Client: The target is a bacterial DUF1398 domain-containing protein. Its site is a sheet of strands bearing hydrophobic and charged side chains, bordered by loops and a helix.

The target sequence: MISKNIQRAMLKANHVGAESKGFPYLAECLRQEGIVKNIWHLPSGDSFYFSETGSLVNPGNPLIGRVGPCPDFDQIALVQNIRANQAGKISFSEFLASLWKAGIIRYEVDFTTRQMSYFGAFDQVYQESYPSVAIDVSSTESF

The starting minibinder, 89 residues long: MYYEIFVLFKKDKKLFFAVIAFKDDDIAYIKLFDFYTGELKEKELDIDADEIDEKIAIKKAREFVEEYLEEYSDYSVDDFEFKLVHEIR

Predicted structure:
Amino acid sequence: MISKNIQRAMLKANHVGAESKGFPYLAECLRQEGIVKNIWHLPSGDSFYFSETGSLVNPGNPLIGRVGPCPDFDQIALVQNIRANQAGKISFSEFLASLWKAGIIRYEVDFTTRQMSYFGAFDQVYQESYPSVAIDVSSTESF
Amino acid sequence: MYYEIFVLFKKDKKLFFAVIAFKDDDIAYIKLFDFYTGELKEKELDIDADEIDEKIAIKKAREFVEEYLEEYSDYSVDDFEFKLVHEIR
């Protein structure tokens, strides 16, 4: 049951202090619990988690304060906002809003390749990797 | 599974709708987002989620957009191009 895998990953992330150590630690916790991909669908505000055995939708609220054509894909703004988020200068909610304003429709994390991909409307994509980290693989029973 | 379909107006290639067909547990759903009104519509698909492939996802997206257009505009679904932009089986 993929919801239990996600729950175990979050408990593991809490035990190892992932919130202060950064995203690569959360991502490795998810990977160790069998999660292979996460997708954020910005129009709906939903996120999707995938394992080899199933998928889970975590429904959200649309990040919508605007109506009109999709904004132009702005890679310069996108990269600036990625760096601000990595530096802790903006919240995750602010980060998602900034993606939407930069013309991002979907963003993905592939936990097996450690690749983050940000997609615009017209075949635009920006990709970058996050580093691998080490976490004690035996800790799932010590929650 | 996850299928993402962009719905472009043929006349000028503008993106009018983003559609996703996806599985949550064993149930298939479809959502439609309208960029110009901000509307988000959702329904359950009455089809086995394991039977949905790319062709069926596009067919269901077209049907849902046609249903939406009948309520909200004079546009025909034939005025739009349907482009699969992402899939996860």

Consultant: The binder meets that site with its own strands and a loop. Every structure and outcome here is a prediction, with no binding measurement behind it. Each candidate is made from the incumbent, the best design so far, and compared with it.

Client: What does F6H do, in the binder's first strand?

Consultant: Computed binding goes down. Phe6 rests against the target's Ile105 and Ala121, whereas histidine keeps only Ile105. The binder also shifts, and its Ile20 leaves the target's His41 and Phe48, so the cost may extend beyond the mutated position.

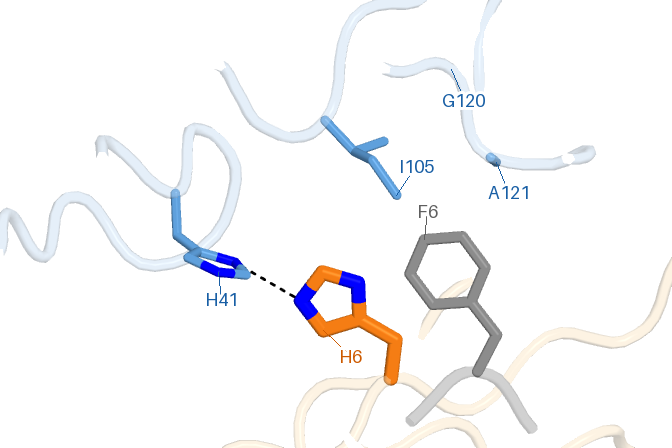
F6H, with the old side chain gray, the new one orange, and target His41, Ile105, Gly120 and Ala121 blue. The close-ups each come from a single predicted structure, whose polar contacts are dashed; only those that persist from model to model count as bonds in the text.

Client: And the loop mutation Y36N?

Consultant: Computed binding goes down sharply. Tyr36 lies against the target's Gly68 and Pro69, and with asparagine the binder cannot be placed reliably. A broad ring probably covers that loop better than a small amide can.

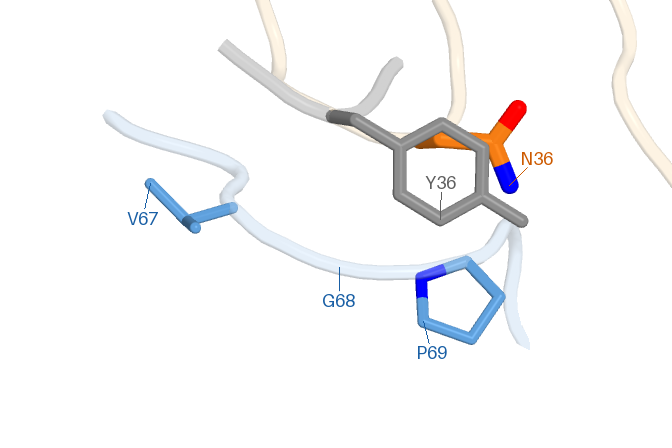
Y36N beside target Val67, Gly68 and Pro69.

Client: What about H86K, in the fifth strand?

Consultant: Computed binding goes up by a wide margin, making this the incumbent. His86 touches the target's Arg106 and hydrogen-bonds to its Glu108. Lysine keeps both neighbours and forms a salt bridge with Glu108, which seems to outweigh the like charge of the target's nearby Lys37.

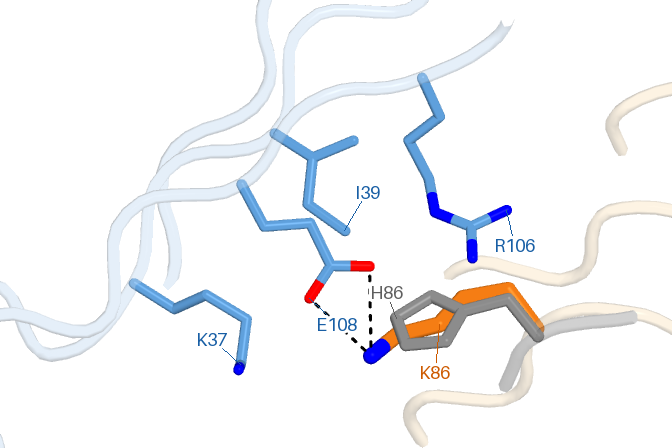
H86K with target Lys37, Ile39, Arg106 and Glu108.

Client: How does K14L, in a loop, fare?

Consultant: It sends computed binding far down. Lys14 has no lasting contact, and leucine only grazes the target's Ala121 and Phe122. The binder moves, taking its Ile20 and Phe22 off the target's Phe48, apparently a poor trade.

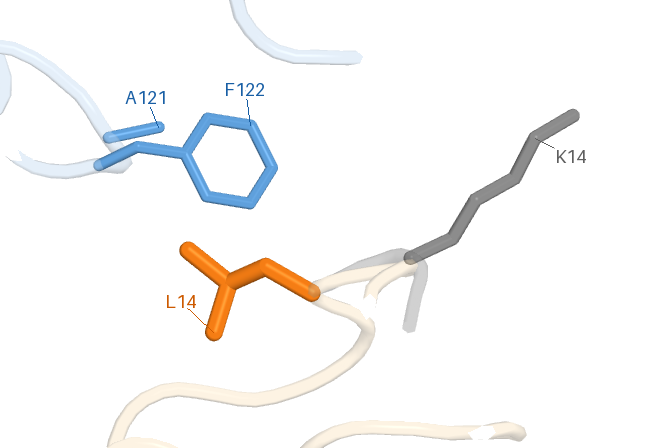
K14L near target Ala121 and Phe122, with the old binder overlaid on the new pose.

Client: What comes of I20Y/F33K/F35Y, spanning the second and third strands and a loop?

Consultant: Computed binding goes a long way down. At binder position 20, tyrosine keeps the target's His41 but loses Phe48. Lys33 trades the target's Pro43 and Trp100 for Ser44. Tyr35 reaches Pro43 and Trp100, but gives up the target's Cys70 and Ile105 and a backbone hydrogen bond to Gly68. Added polarity probably suits this largely hydrophobic surface badly, though no mutation can be blamed alone.

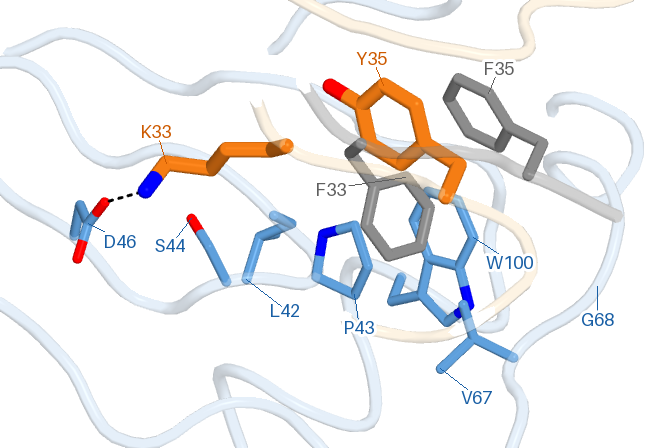
F33K/F35Y among target Pro43, Ser44, Gly68 and Trp100.

Client: And F35L/Y36D/V85N?

Consultant: Here too, computed binding goes down heavily. Leu35 moves its backbone hydrogen bond from the target's Gly68 to Cys70 and loses Trp100 and Ile105, while Asp36 only skims the target's Pro69. Binder position 85, in the fifth strand, hardly reaches the target's Arg106 either way. The pose shifts, and losing the loop's aromatic rings is a plausible cause.

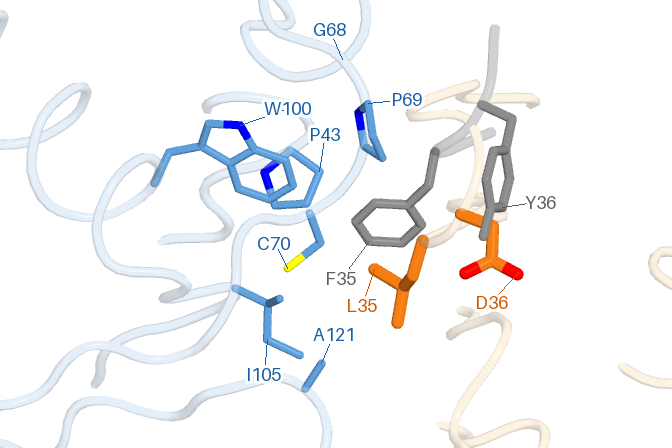
F35L/Y36D with target Gly68, Pro69, Cys70, Trp100 and Ile105.

Client: What does E4Q/F6Y/K23N do to the first two strands?

Consultant: It takes computed binding steeply down. Glu4's salt bridge with the target's Arg106 becomes a hydrogen bond from neutral glutamine, Tyr6 loses the target's Ala121, and Asn23 drops an already faint contact. The binder also slides off the target's Phe48. These effects cannot be separated.

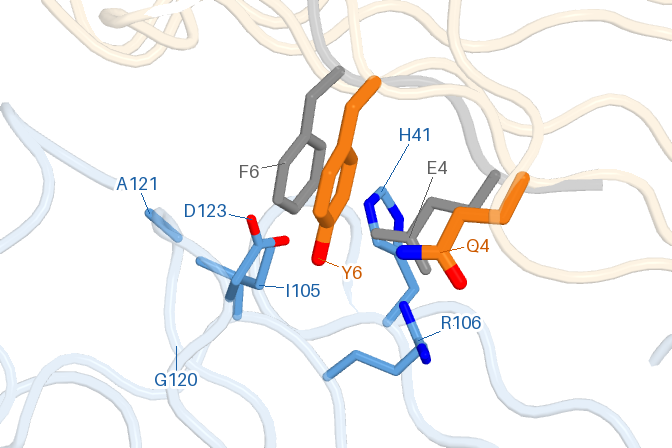
E4Q/F6Y near target His41, Ile105, Arg106 and Ala121.

Client: How about E4Y/A18M/K86A?

Consultant: Computed binding goes down. In the second strand, Met18 settles against the target's His41 and Pro43, which alanine scarcely reaches. But Tyr4 and Ala86 forfeit the salt bridges to the target's Arg106 and Glu108, and the added packing seems not to compensate.

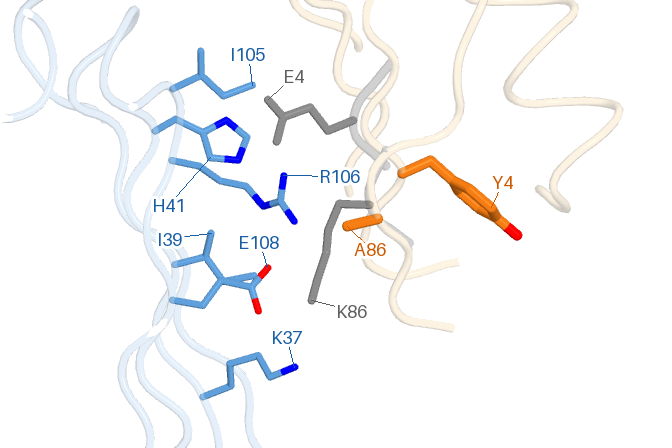
E4Y/K86A with target Lys37, His41, Arg106 and Glu108.

Client: What happens with D24N, in the second strand?

Consultant: Computed binding holds about level, and the incumbent stays. Aspartate and asparagine both lie against the target's Val57, so the charge appears dispensable in this particular design.

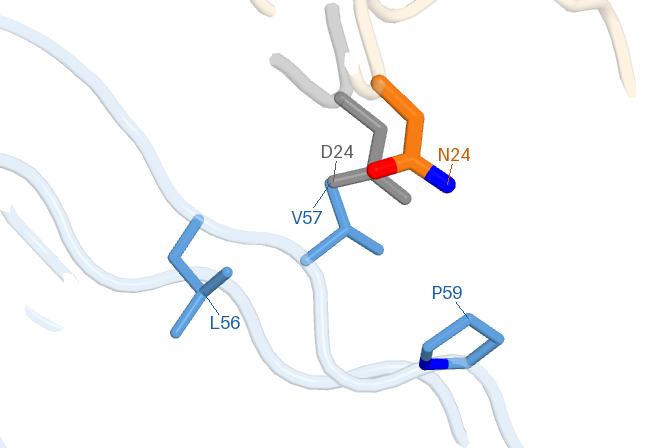
D24N beside target Leu56, Val57 and Pro59.

Client: And the candidate Y2W/F6Y/D24E?

Consultant: Its computed binding goes down greatly. In the first strand, Trp2 keeps the target's Ile39, Phe48 and Phe50 and adds Arg106. Tyr6 retains its neighbours, and Glu24 hydrogen-bonds to the backbone of the target's Val57. The binder's Phe33 does lose the target's Trp100, but the contacts hardly explain so large a drop.

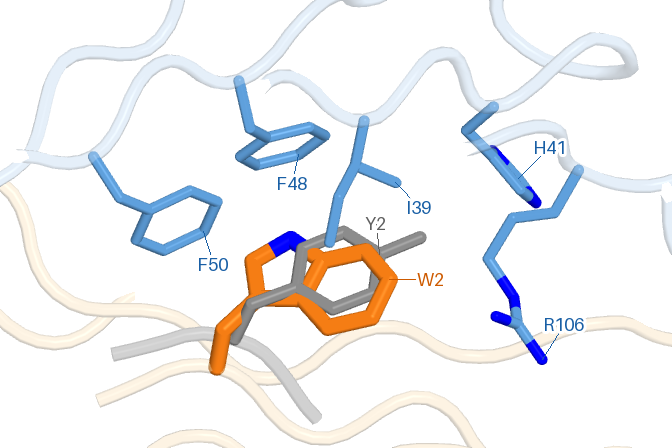
Y2W among target Ile39, His41, Phe48, Phe50 and Arg106.

Client: What about F9D, in the first strand?

Consultant: Computed binding goes up, so Asp9 joins Lys86 in the incumbent. Neither phenylalanine nor aspartate holds a contact here. Elsewhere, the binder's Glu4, Leu8 and Leu40 gain packing against the target's Arg106, Phe122 and Pro62, respectively, which suggests an indirect benefit.

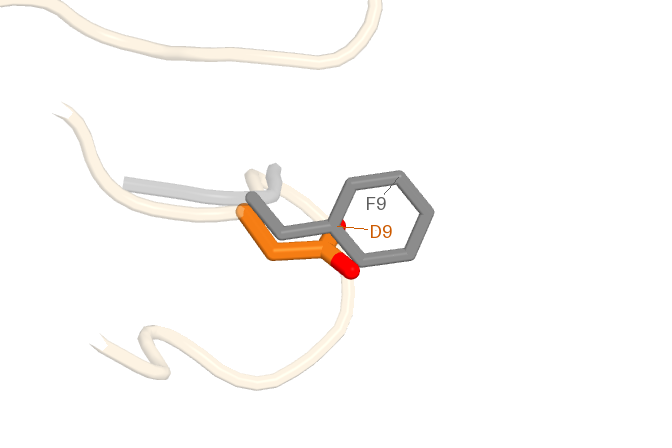
F9D, with no target residue near enough to draw.

Client: How does F22K, in the second strand, compare?

Consultant: Computed binding goes down sharply. Phe22 sits against the target's Phe48 and Val57, while lysine merely brushes Ser55 and Val57. The pose changes and the binder's Ile20 loses its partners too. This hydrophobic patch likely prefers a ring to a charge.

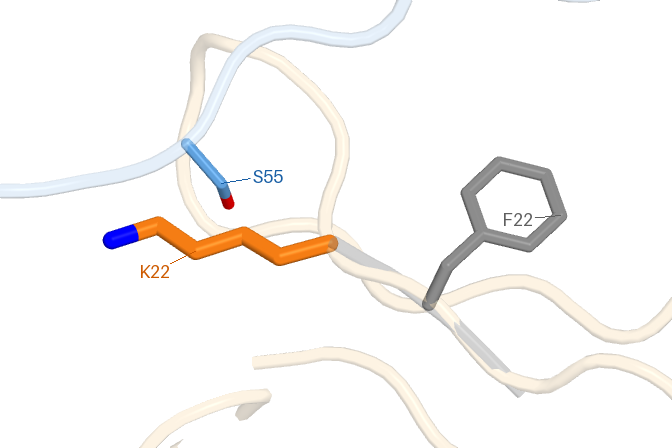
F22K near target Ser55, with the old binder overlaid on the new pose.

Client: And F6H/L8A/K13E?

Consultant: With these, computed binding goes up, and all three enter the incumbent. His6 keeps the target's Ile105 and Ala121, adds Phe122 and hydrogen-bonds to its backbone. Ala8 still meets Phe122, and binder loop position 13 still only grazes it. The binder's Tyr2 and Glu4 gain hydrogen bonds to the target's His41, although its Lys83 loses a salt bridge to the target's Asp123. Since F6H alone lowers computed binding in the starting design, histidine seems to depend on its surroundings. The smaller Ala8 may make room, but no candidate isolates that.

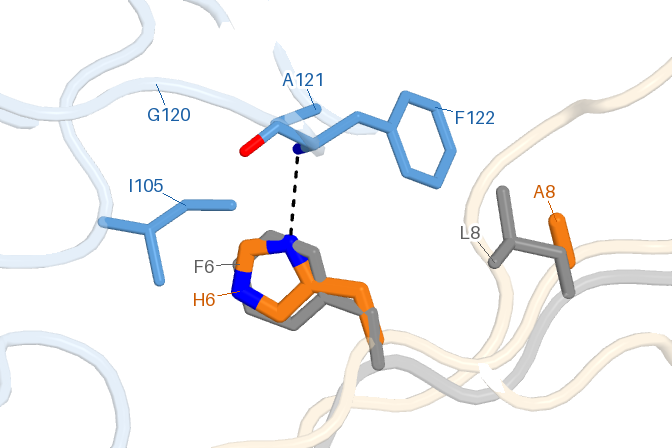
F6H/L8A with target Ile105, Gly120, Ala121 and Phe122.

Client: What does D24N/E54D/S76D give?

Consultant: Computed binding goes far down. Asn24 loses the target's Val57, while binder positions 54, in the helix, and 76, in a loop, have no stable contact before or after. The binder shifts, and its His6 lets go of the target's Phe122.

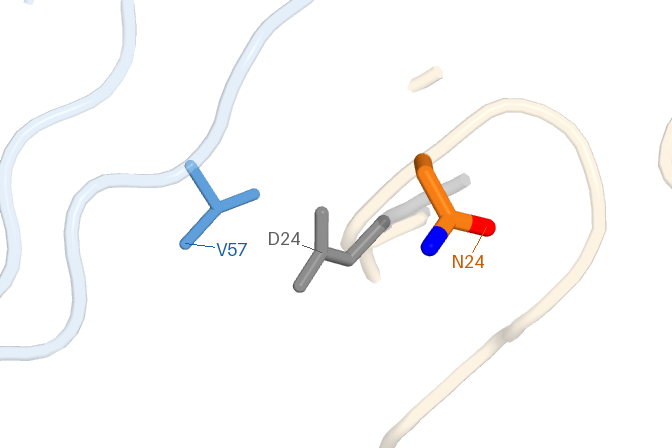
D24N beside target Val57.

Client: And Y2V/E4K/H6L, all in the first strand?

Consultant: Computed binding goes down drastically, with no dependable pose. The mutations remove Tyr2's ring from the target's Ile39, Phe48 and Phe50, reverse the charge facing its Arg106, and take away the side chain that hydrogen-bonds to its Phe122. Any of these could contribute.

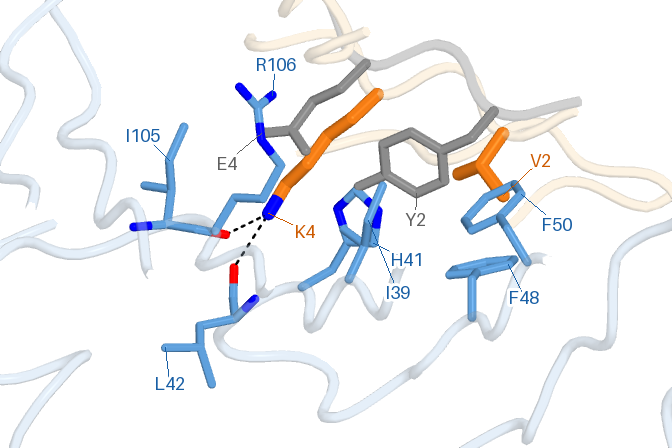
Y2V/E4K with target Ile39, His41, Phe48, Phe50 and Arg106.

Client: What does D24N do alone on this incumbent?

Consultant: It brings computed binding a long way down. Asn24 loses the target's Val57, and the binder's Phe35 loses its backbone hydrogen bond to the target's Gly68. D24N could therefore account for the drop with D24N/E54D/S76D. The same mutation is neutral on an earlier incumbent, and the contacts do not reveal why asparagine holds Val57 only there.

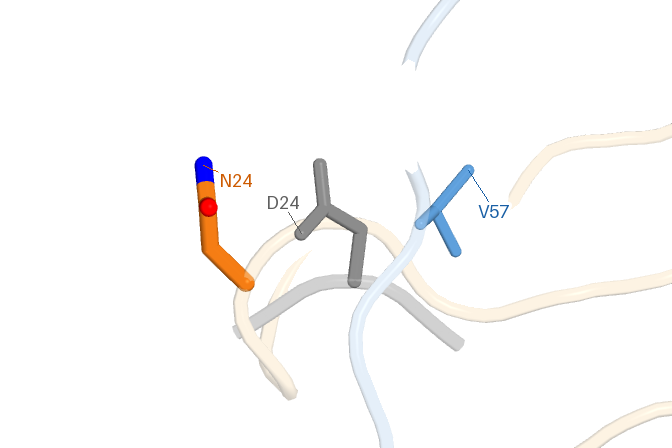
D24N next to target Val57.

Client: Which design is best overall?

Consultant: The one carrying F6H/L8A/F9D/K13E/H86K. Its computed binding is far above the start's, and its interface is predicted with confidence.

Its sequence: MYYEIHVADKKDEKLFFAVIAFKDDDIAYIKLFDFYTGELKEKELDIDADEIDEKIAIKKAREFVEEYLEEYSDYSVDDFEFKLVKEIR

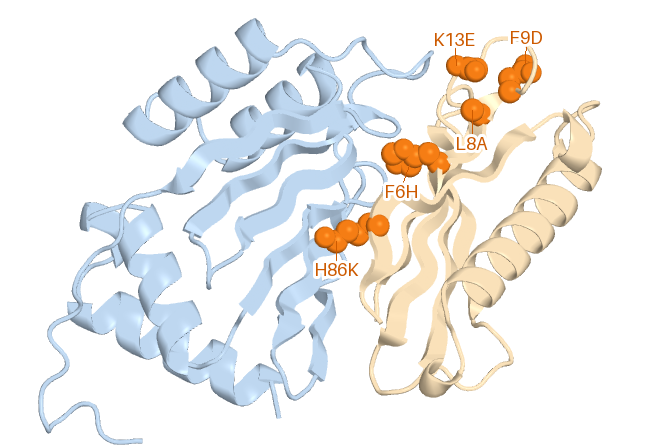
The whole complex, with the target pale blue, the binder pale orange and side chains that differ from the start as orange spheres.

Client: So what does this target want from a binder?

Consultant: The predictions favor hydrophobic cover for the target's sheet. The binder's Tyr2, Ile20, Phe22 and Ile88 supply aromatic and branched side chains over the target's Ile39, Phe48, Phe50 and Val57. Rings are also favored at binder positions 33, 35 and 36, with the phenylalanines against the target's Trp100 and the tyrosine along its Gly68 and Pro69.

Around that core they favor matched charges: the binder's Glu4, Lys31 and Lys86 face the target's Arg106, Asp46 and Glu108, respectively. Lys86 has the clearest support, since it raises computed binding by itself. Near the target's Phe122, a hydrogen-bonding His6 is favored in a binder that also carries Ala8, Asp9 and Glu13, and that design needs its Asp24 by the target's Val57.

They disfavor replacing the binder's rings at 22 and 36 with charged or small polar side chains, leucine at 14, and combinations that remove the salt bridge at 4 or 86. A shift that pulls the binder's Ile20 off the target's His41 and Phe48 repeatedly accompanies lower computed binding. Avoid assuming, too, that a mutation tolerated in one design will be tolerated in the next.